Q: These are the two sequences to start from. The target is a cyanovirin-N domain-containing protein from Aspergillaceae, and the binder is a 63-residue minibinder.
Target sequence: MPFEPFHHSCQDITIDQSGTLHCRAMKHDGCLQDASLDLTRYIGNTNGYLVWKGRHFSRSAERLRFDQEDPYNRAVLSATLTTEGGDKRDSEINLAENIGNNNGQLYFRGWNR
Starting binder sequence: QFDLEFSIKVYKRFLRRLKRLLGLDEDDPEAAAQATEELKEYYFEMTQRYANIILKELEKQAA

In silico complex, binder last:
């Protein structure tokens, strides 16, 4: 199945401070349903940078926020992260790279591509 | 709950991608050159699915 970023077919997209993504995701019948995905399973904090292939980024993050730029294929999670040295750093990561919607269910596309 | 305006937006996105894969968008010839039959079939199916859903809703509202 070809990959389409979730924000192309989702509305009311938010991120809570625990690191769970929430939205109303469109099903194949055109109806929207509540969906969520725990991003802490896929995203980590490496010295103040949000990174894929990590875990538990929210444990050392604050001010989690979400923005999208539909024409530019960006669905951006932003946070203020604690670095290894104890400083704070603002970082962002583009969720459109790996998060999709399949029939109203958010999913992570996986690393084998 | 069905959202007609949003469904039309989703339909237009799939249609735009399908047009590029079929070589109907002269501004992006690389997309058509890289298109597989599987990719074209997927976007055609999705475009058709959303078009049918929109048409069904419009028929319902006209009744």
């Amino acid at each position: 199945m070809p990959f389409e970023p979730f924000h192309h077919s989702c509305q009311d997209i938010t991120i809570d401070q625990s690191g769970t993504l929430h939205c109303r995701a469109m099903k194949h019948d055109g109806c929207l349903q509540d969906a969520s995905l725990d991003l802490t399973r896929y995203i980590g904090n490496t010295n103040g940078y949000l990174v894929w292939k990590g875990r538990h980024f929210s444990r050392s993050a604050e001010r989690l926020r979400f923005d999208q730029e539909d024409p530019y294929n960006r669905a951006v999670l932003s946070a203020t992260l604690t670095t290894e040295g104890g400083d704070k750093r603002d970082s962002e990561i583009n969720l459109a790279e790996n998060i999709g919607n399949n029939n109203g269910q958010l999913y992570f596309r996986g690393w084998n591509r | 709950q069905f959202d007609l305006e949003f469904s039309i937006k989703v339909y237009k996105r799939f249609l735009r991608r399908l047009k590029r894969l079929l070589g109907l968008d002269e501004d992006d010839p690389e997309a058509a050159a890289q298109a597989t039959e599987e990719l074209k079939e997927y976007y055609f199916e999705m475009t058709q699915r959303y078009a049918n859903i929109i048409l069904k809703e419009l028929e319902k509202q006209a009744a």
Where do the two meet?

A: The binder uses its opening loop, helix 1 and helix 3. On the target, the site takes in the first four residues (M1 to E4), the loop from H8 to Q11, strand residues R24 and M26, and the stretch from H28 to L32. The binder's F6 sits at the middle, against the target's S9, C10, Q11, M26 and L32, with V10 beside it on S9 and M26. F2 lies on G30. R13 reaches H8 and D70, and F14 touches E4. From helix 3, L39 and Y42 cover P2, Y43 hydrogen-bonds to E4, R49 to H28, Y50 rests on M26 and I53 on D29. Both the structures and the verdicts here come from computation: each variant is judged by its modelled complex and how well that interface rates, not by experiment.

Q: Take helix 3 first. What happens with L39A and Y43E together?

A: The calculation sees no real difference, so the parent sequence stays. L39 loses its contact with the target's P2, and Y43 its hydrogen bond to E4. Replacement contacts appear: the binder's Y42 now hydrogen-bonds to E4, while R13 and R17 reach the backbone of H7 and F3. These may make up for the losses, which would explain the level result.

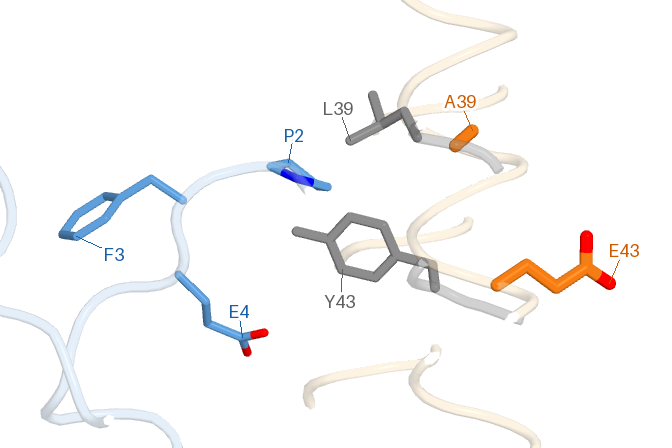
L39A and Y43E near the target's P2, F3 and E4, with the old side chains gray, the new ones orange and the target's residues blue. Only one of the repeated predictions is pictured each time, with dashes for its possible hydrogen bonds; the text goes by what most predictions agree on, which may be fewer bonds.

Q: And in the opening loop, F2L with D3E?

A: This pair is also predicted to bind about as well as the parent sequence, which is kept. The binder shifts in its pose. L2 no longer holds the target's G30, as F2 did, and E3 makes no lasting contact. Y43 and Y50 lose their holds on E4 and M26, while R17 gains the backbone of F3. That one gain hardly accounts for an even result, so the contacts leave it unexplained.

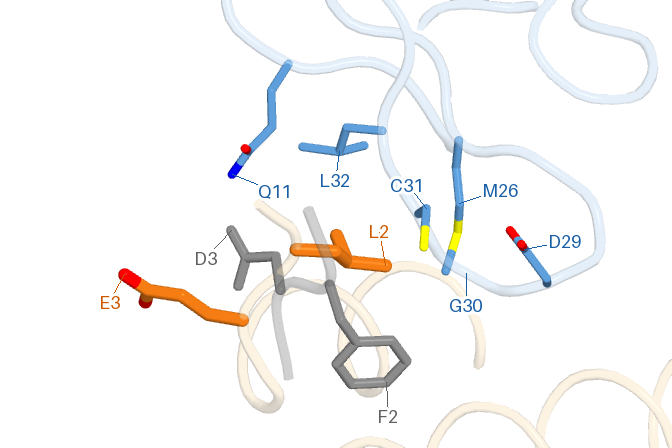
F2L and D3E near the target's Q11, M26, D29, G30, C31 and L32.

Q: R49 is on helix 3, facing H28. What does R49W do?

A: It is computed to be neutral, and the parent sequence carries on. R49 touches the target's H28 and hydrogen-bonds to it; W49 still covers H28 and hydrogen-bonds to its backbone. A large aromatic side chain can probably stand in for arginine beside a histidine.

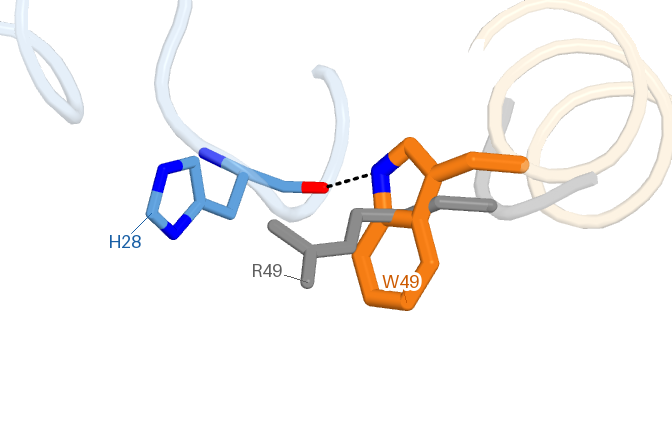
R49W beside the target's H28.

Q: Now helix 1, with F6L and S7Y in one variant?

A: It is predicted to bind worse, so the parent sequence remains. F6 fills the center of the site, while S7 makes only slight contact with the target's M26 and G30. With both mutations, the model no longer settles on a dependable pose. Leucine is smaller than phenylalanine and tyrosine much larger than serine, so either change in size could be to blame; the pair can't say which.

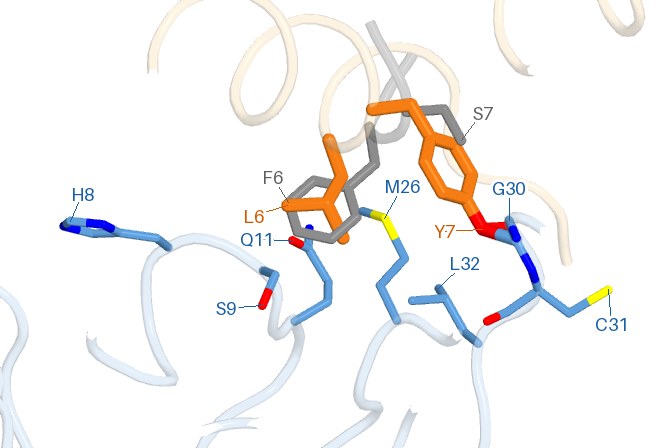
F6L and S7Y near the target's H8, S9, Q11, M26, G30, C31 and L32.

Q: What if charge goes into the same region, with F6R and V10E?

A: The calculation strongly disfavors this variant, and the parent sequence is unchanged. F6 and V10 both lie against the target's S9 and M26, and F6 also reaches C10, Q11 and L32. With R6 and E10 the complex has no trustworthy pose. The likely reason is that charged side chains replace two greasy ones in a largely buried spot, though their shares can't be separated.

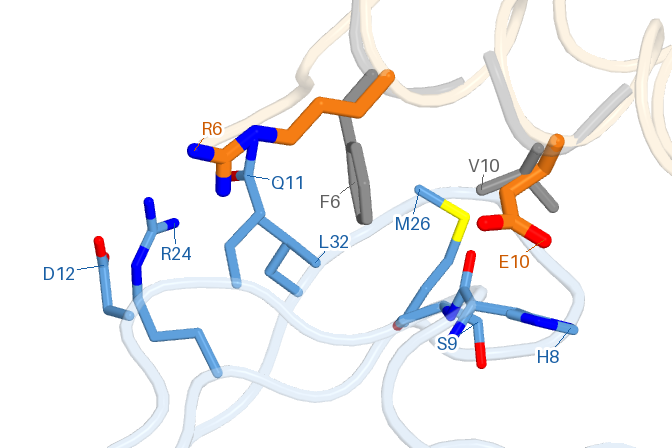
F6R and V10E, laid onto the earlier design's pose, near the target's H8, S9, Q11, D12, R24, M26 and L32.

Q: R13 is already charged. What does R13S do?

A: Predicted binding stays about level, and the parent sequence is kept. R13 makes a salt bridge with the target's D70 and a hydrogen bond to the backbone of H8. S13 gives up both and only grazes E4 and H8. Those polar contacts apparently add little here.

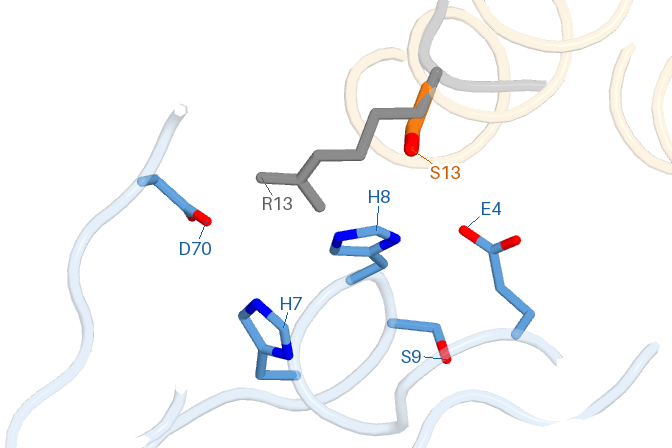
R13S near the target's E4, H7, H8, S9 and D70.

Q: How about S7R on helix 1 with M46F on helix 3?

A: This one is computed to be unfavorable, so the parent sequence holds. Both original residues touch the target only lightly, S7 at M26 and G30, M46 at H28. In the variant the pose becomes unreliable. Arginine is far bulkier than serine and may not fit at position 7, but M46F came with it and could share the blame.

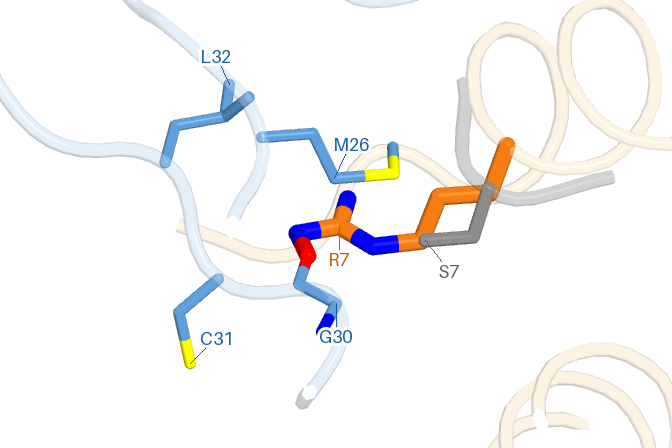
S7R near the target's M26, G30, C31 and L32.

Q: And V10P, alone?

A: It is predicted to bind far worse, and the parent sequence stays in place. V10 rests on the target's S9 and M26; with P10, no reliable pose survives. Proline disrupts helices, and position 10 is within helix 1, so the helix that presents F6 is probably disturbed too.

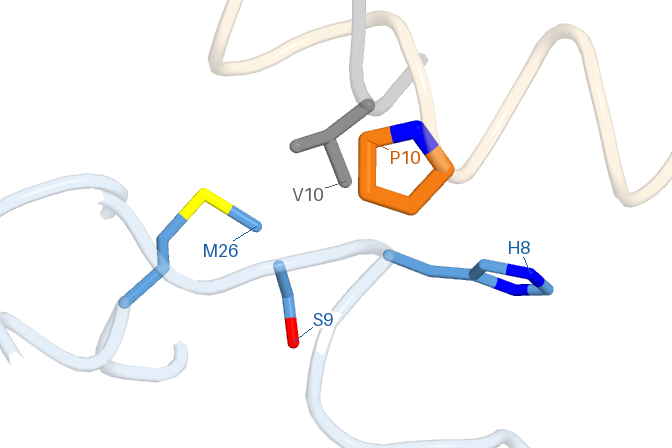
V10P near the target's H8, S9 and M26.

Q: At the far end of helix 3, what does I53Q change?

A: Nothing much by the calculation, so the parent sequence is retained. Q53 still touches the target's D29, as I53 did. Elsewhere D3 gains a hydrogen bond to Q11 and M46 settles on H28, but F2 leaves G30. Glutamine is about as large as isoleucine, which may be why so little changes.

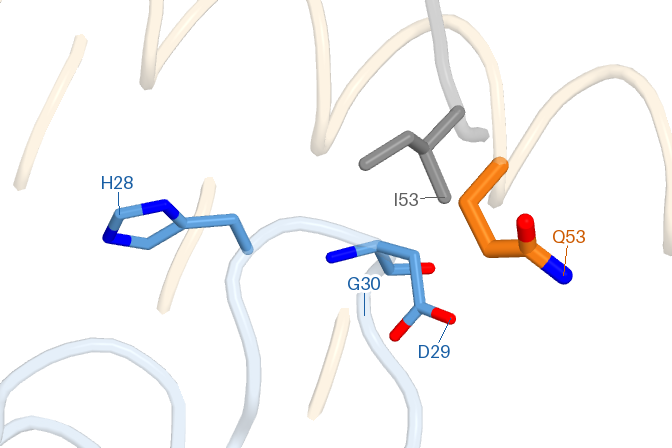
I53Q near the target's H28, D29 and G30.

Q: Then a smaller residue at the same place, I53A?

A: The calculation favors it by a large margin, and this variant becomes the new parent sequence. A53 keeps the contact with the target's D29. F2 now reaches C31 as well, and E38 meets P2. The small side chain probably lets the binder sit more comfortably against the target, since glutamine, close to isoleucine in size, brought no such gain.

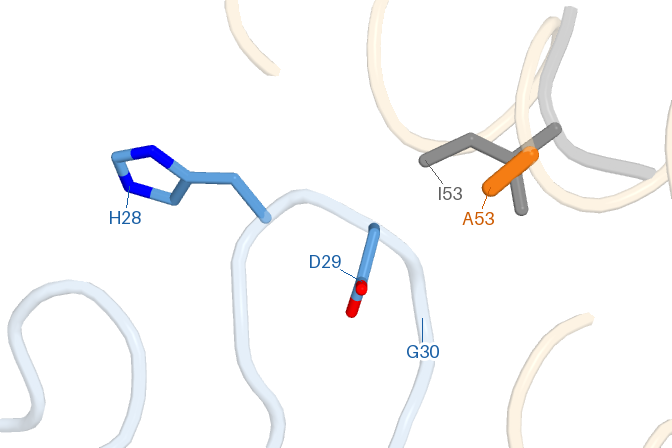
I53A near the target's H28, D29 and G30.

Q: With A53 in place, what do F14Y and Q48E do?

A: Together they are predicted to bind better, and the pair is carried forward in a new parent sequence. Y14 keeps F14's contact with the target's E4, and position 48 touches nothing before or after. Y50 gains H28, while R13 loses its hydrogen bond to the H8 backbone. The tyrosine's added hydroxyl may suit the charged E4, but Q48E could equally have contributed.

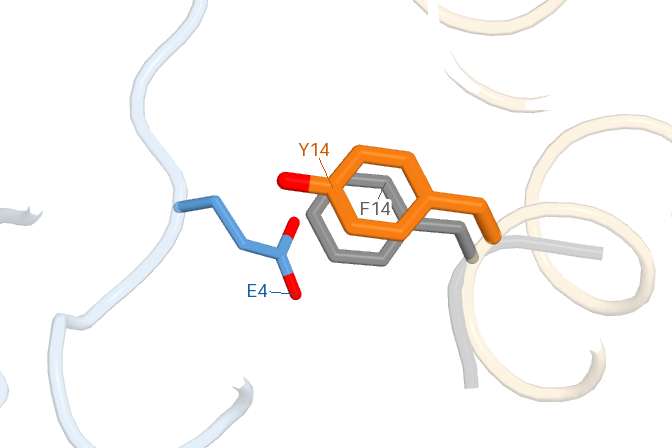
F14Y beside the target's E4.

Q: Back to the center of the site: F6H, along with R49Y?

A: That variant is predicted to bind far worse, so the parent sequence stands. Oddly, the contacts look healthy. H6 still touches the target's S9, C10, Q11 and M26 and adds hydrogen bonds to Q11 and the H8 backbone, though it loses L32. Y49 keeps touching H28 without R49's hydrogen bond. Histidine is more polar than phenylalanine, which may cost something among greasy neighbors, but the contacts alone don't explain so large a drop.

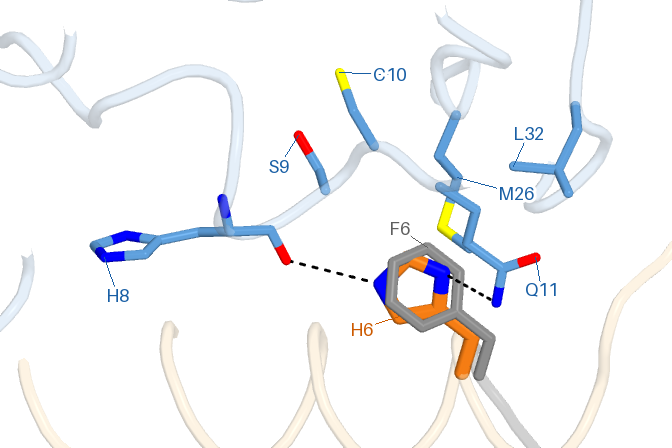
F6H near the target's H8, S9, C10, Q11, M26 and L32.

Q: What about a bigger ring on helix 3, Y42W?

A: It comes out level, and the parent sequence is kept. Y42 lies on the target's P2; W42 covers both P2 and M1. Y43 also picks up P2, but F2 lets go of C31. One aromatic seems to replace another here without net benefit.

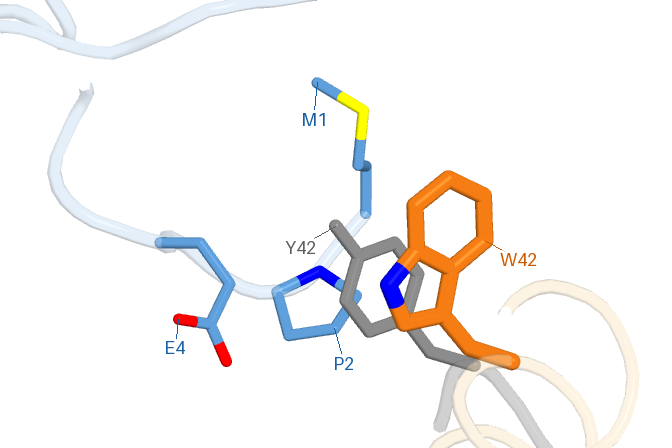
Y42W near the target's M1, P2 and E4.

Q: And arginines instead, Y42R with M46R?

A: The calculation disfavors the pair heavily, leaving the parent sequence as it was. R42 loses the target's P2, whereas R46 still touches H28 as M46 did. Y43 gains contacts with P2 and E4, yet these don't rescue the variant. Arginine lacks the aromatic ring that tyrosine lays on proline, a plausible part of the cost, though M46R may matter as well.

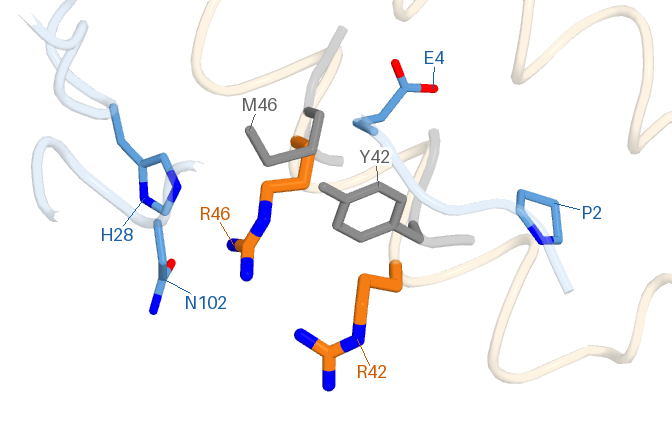
Y42R and M46R near the target's P2, E4, H28 and N102.

Q: What if position 53 goes back to isoleucine, as A53I, with Y11F on helix 1?

A: It is computed to be very unfavorable, and the parent sequence keeps A53. I53 touches the target's D29 and adds G30, but contacts vanish elsewhere: F2 with C31, S7 with the G30 backbone, and M46 with H28. The larger side chain may push its surroundings out of place. Position 11 makes no lasting contact either way, though Y11F can't be ruled out as a factor.

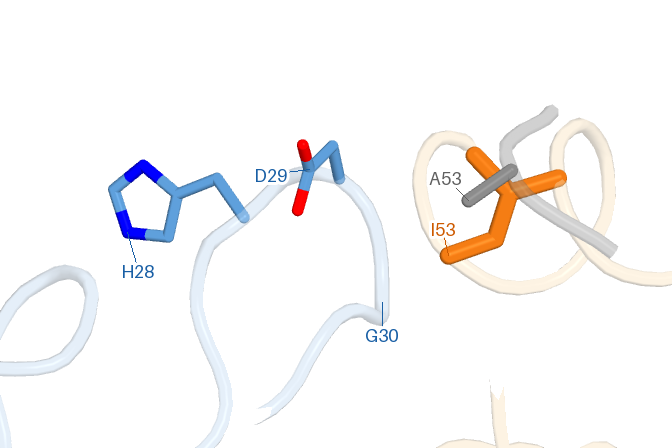
A53I near the target's H28, D29 and G30.

Q: R13T and Y42L together?

A: This variant is predicted to bind worse, and the parent sequence is retained. The pose shifts. T13 loses the target's H8, and L42 trades P2 for M1. Y11 finds M26 and the backbones of H28 and G30, but Y43 drops its hydrogen bond to E4, and M46 and Y50 lose H28 and M26. Leucine has no aromatic ring to offer P2, which may contribute, but the two mutations can't be untangled.

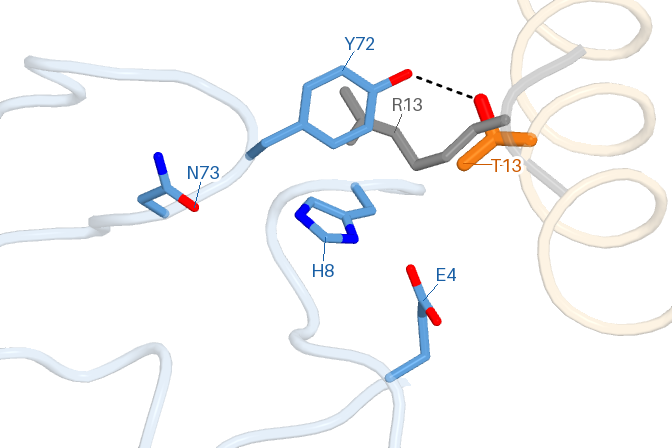
R13T near the target's E4, H8, Y72 and N73.

Q: Is a small polar residue any different at 53, as in A53N?

A: Not noticeably: predicted binding is about equal, so the parent sequence goes on. N53 touches the target's D29 and G30 and hydrogen-bonds to the backbone of H28. Against that, M46 and Y50 lose H28, and S7 loses the G30 backbone. The local gains and the losses nearby may simply cancel.

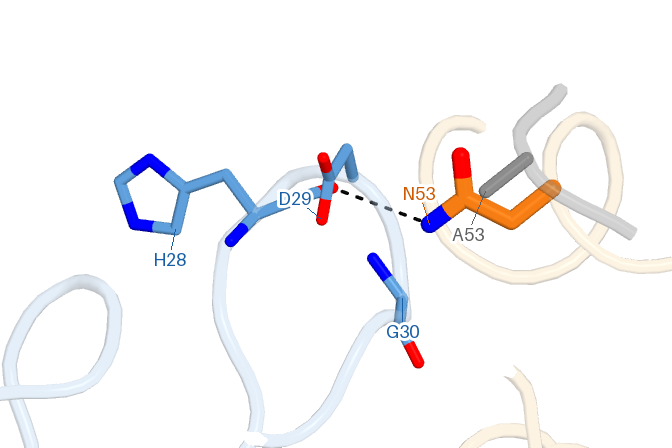
A53N near the target's H28, D29 and G30.

Q: R13Q with E38L?

A: The pair is predicted to bind far worse, and the parent sequence is kept. R13 touches the target's H8 and E38 touches P2; in the variant, no pose can be relied on. Neither modest contact accounts for so large a fall, and R13S alone had made little difference, so the cause stays open.

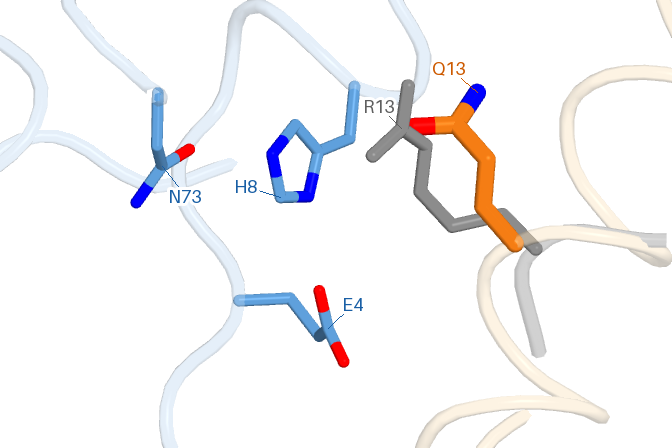
R13Q near the target's E4, H8 and N73.

Q: And at the start of the chain, Q1D with S7A?

A: This variant is predicted to bind better, and it replaces the parent sequence. D1 keeps the backbone pairing with the target's L32 that Q1 had, and adds a salt bridge with R24. A7 gives up S7's hydrogen bond to the G30 backbone and only skims M26. The opposite charges of D1 and R24 offer a natural reason for the gain, but no variant tests either mutation alone.

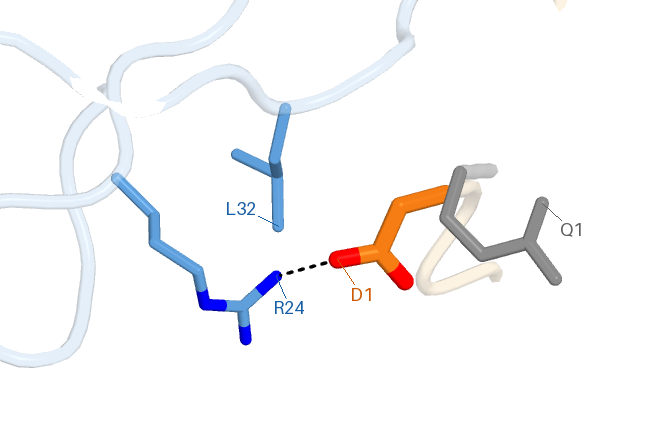
Q1D near the target's R24 and L32.

Q: Which sequence stands as the best overall, then?

A: That last variant, carrying Q1D, S7A, F14Y, Q48E and I53A. It is predicted to bind far better than the starting design.
Final binder sequence: DFDLEFAIKVYKRYLRRLKRLLGLDEDDPEAAAQATEELKEYYFEMTERYANAILKELEKQAA

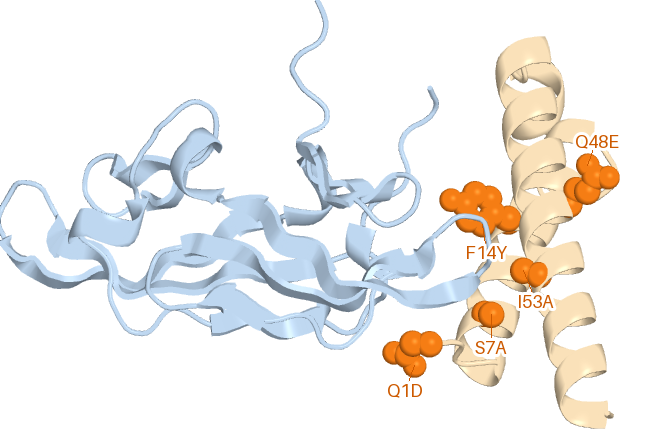
The whole final complex, with the target pale blue, the binder pale orange, and the side chains that differ from the start as orange spheres.

Q: What does this target want from a binder?

A: The predictions favor a greasy center on helix 1. Position 6 does best as phenylalanine: leucine, arginine and histidine all fare worse, though each came with a second mutation. Valine at 10 is worth keeping; proline alone is very costly there, and glutamate fails alongside F6R.

Position 53, facing the target's D29, should be small. Alanine is strongly favored over isoleucine, asparagine matches alanine, and glutamine is no better than isoleucine.

Over the target's P2, position 42 appears to want an aromatic. Tryptophan equals tyrosine, while arginine and leucine appear only in losing pairs. Beside H28, position 49 accepts arginine or tryptophan; tyrosine is unresolved.

Near the target's charged residues, aspartate at 1 can pair with R24 and tyrosine at 14 sits well by E4, each credited only as part of a favorable pair. Position 7 seems to prefer something small, since tyrosine and arginine appear only in unfavorable pairs. Position 13 tolerates serine, so its contacts look less essential.

What to avoid, then, is charge in the greasy center, proline within helix 1, and bulk at position 53. All of this is what the models favor; whether any of these designs really binds is unknown.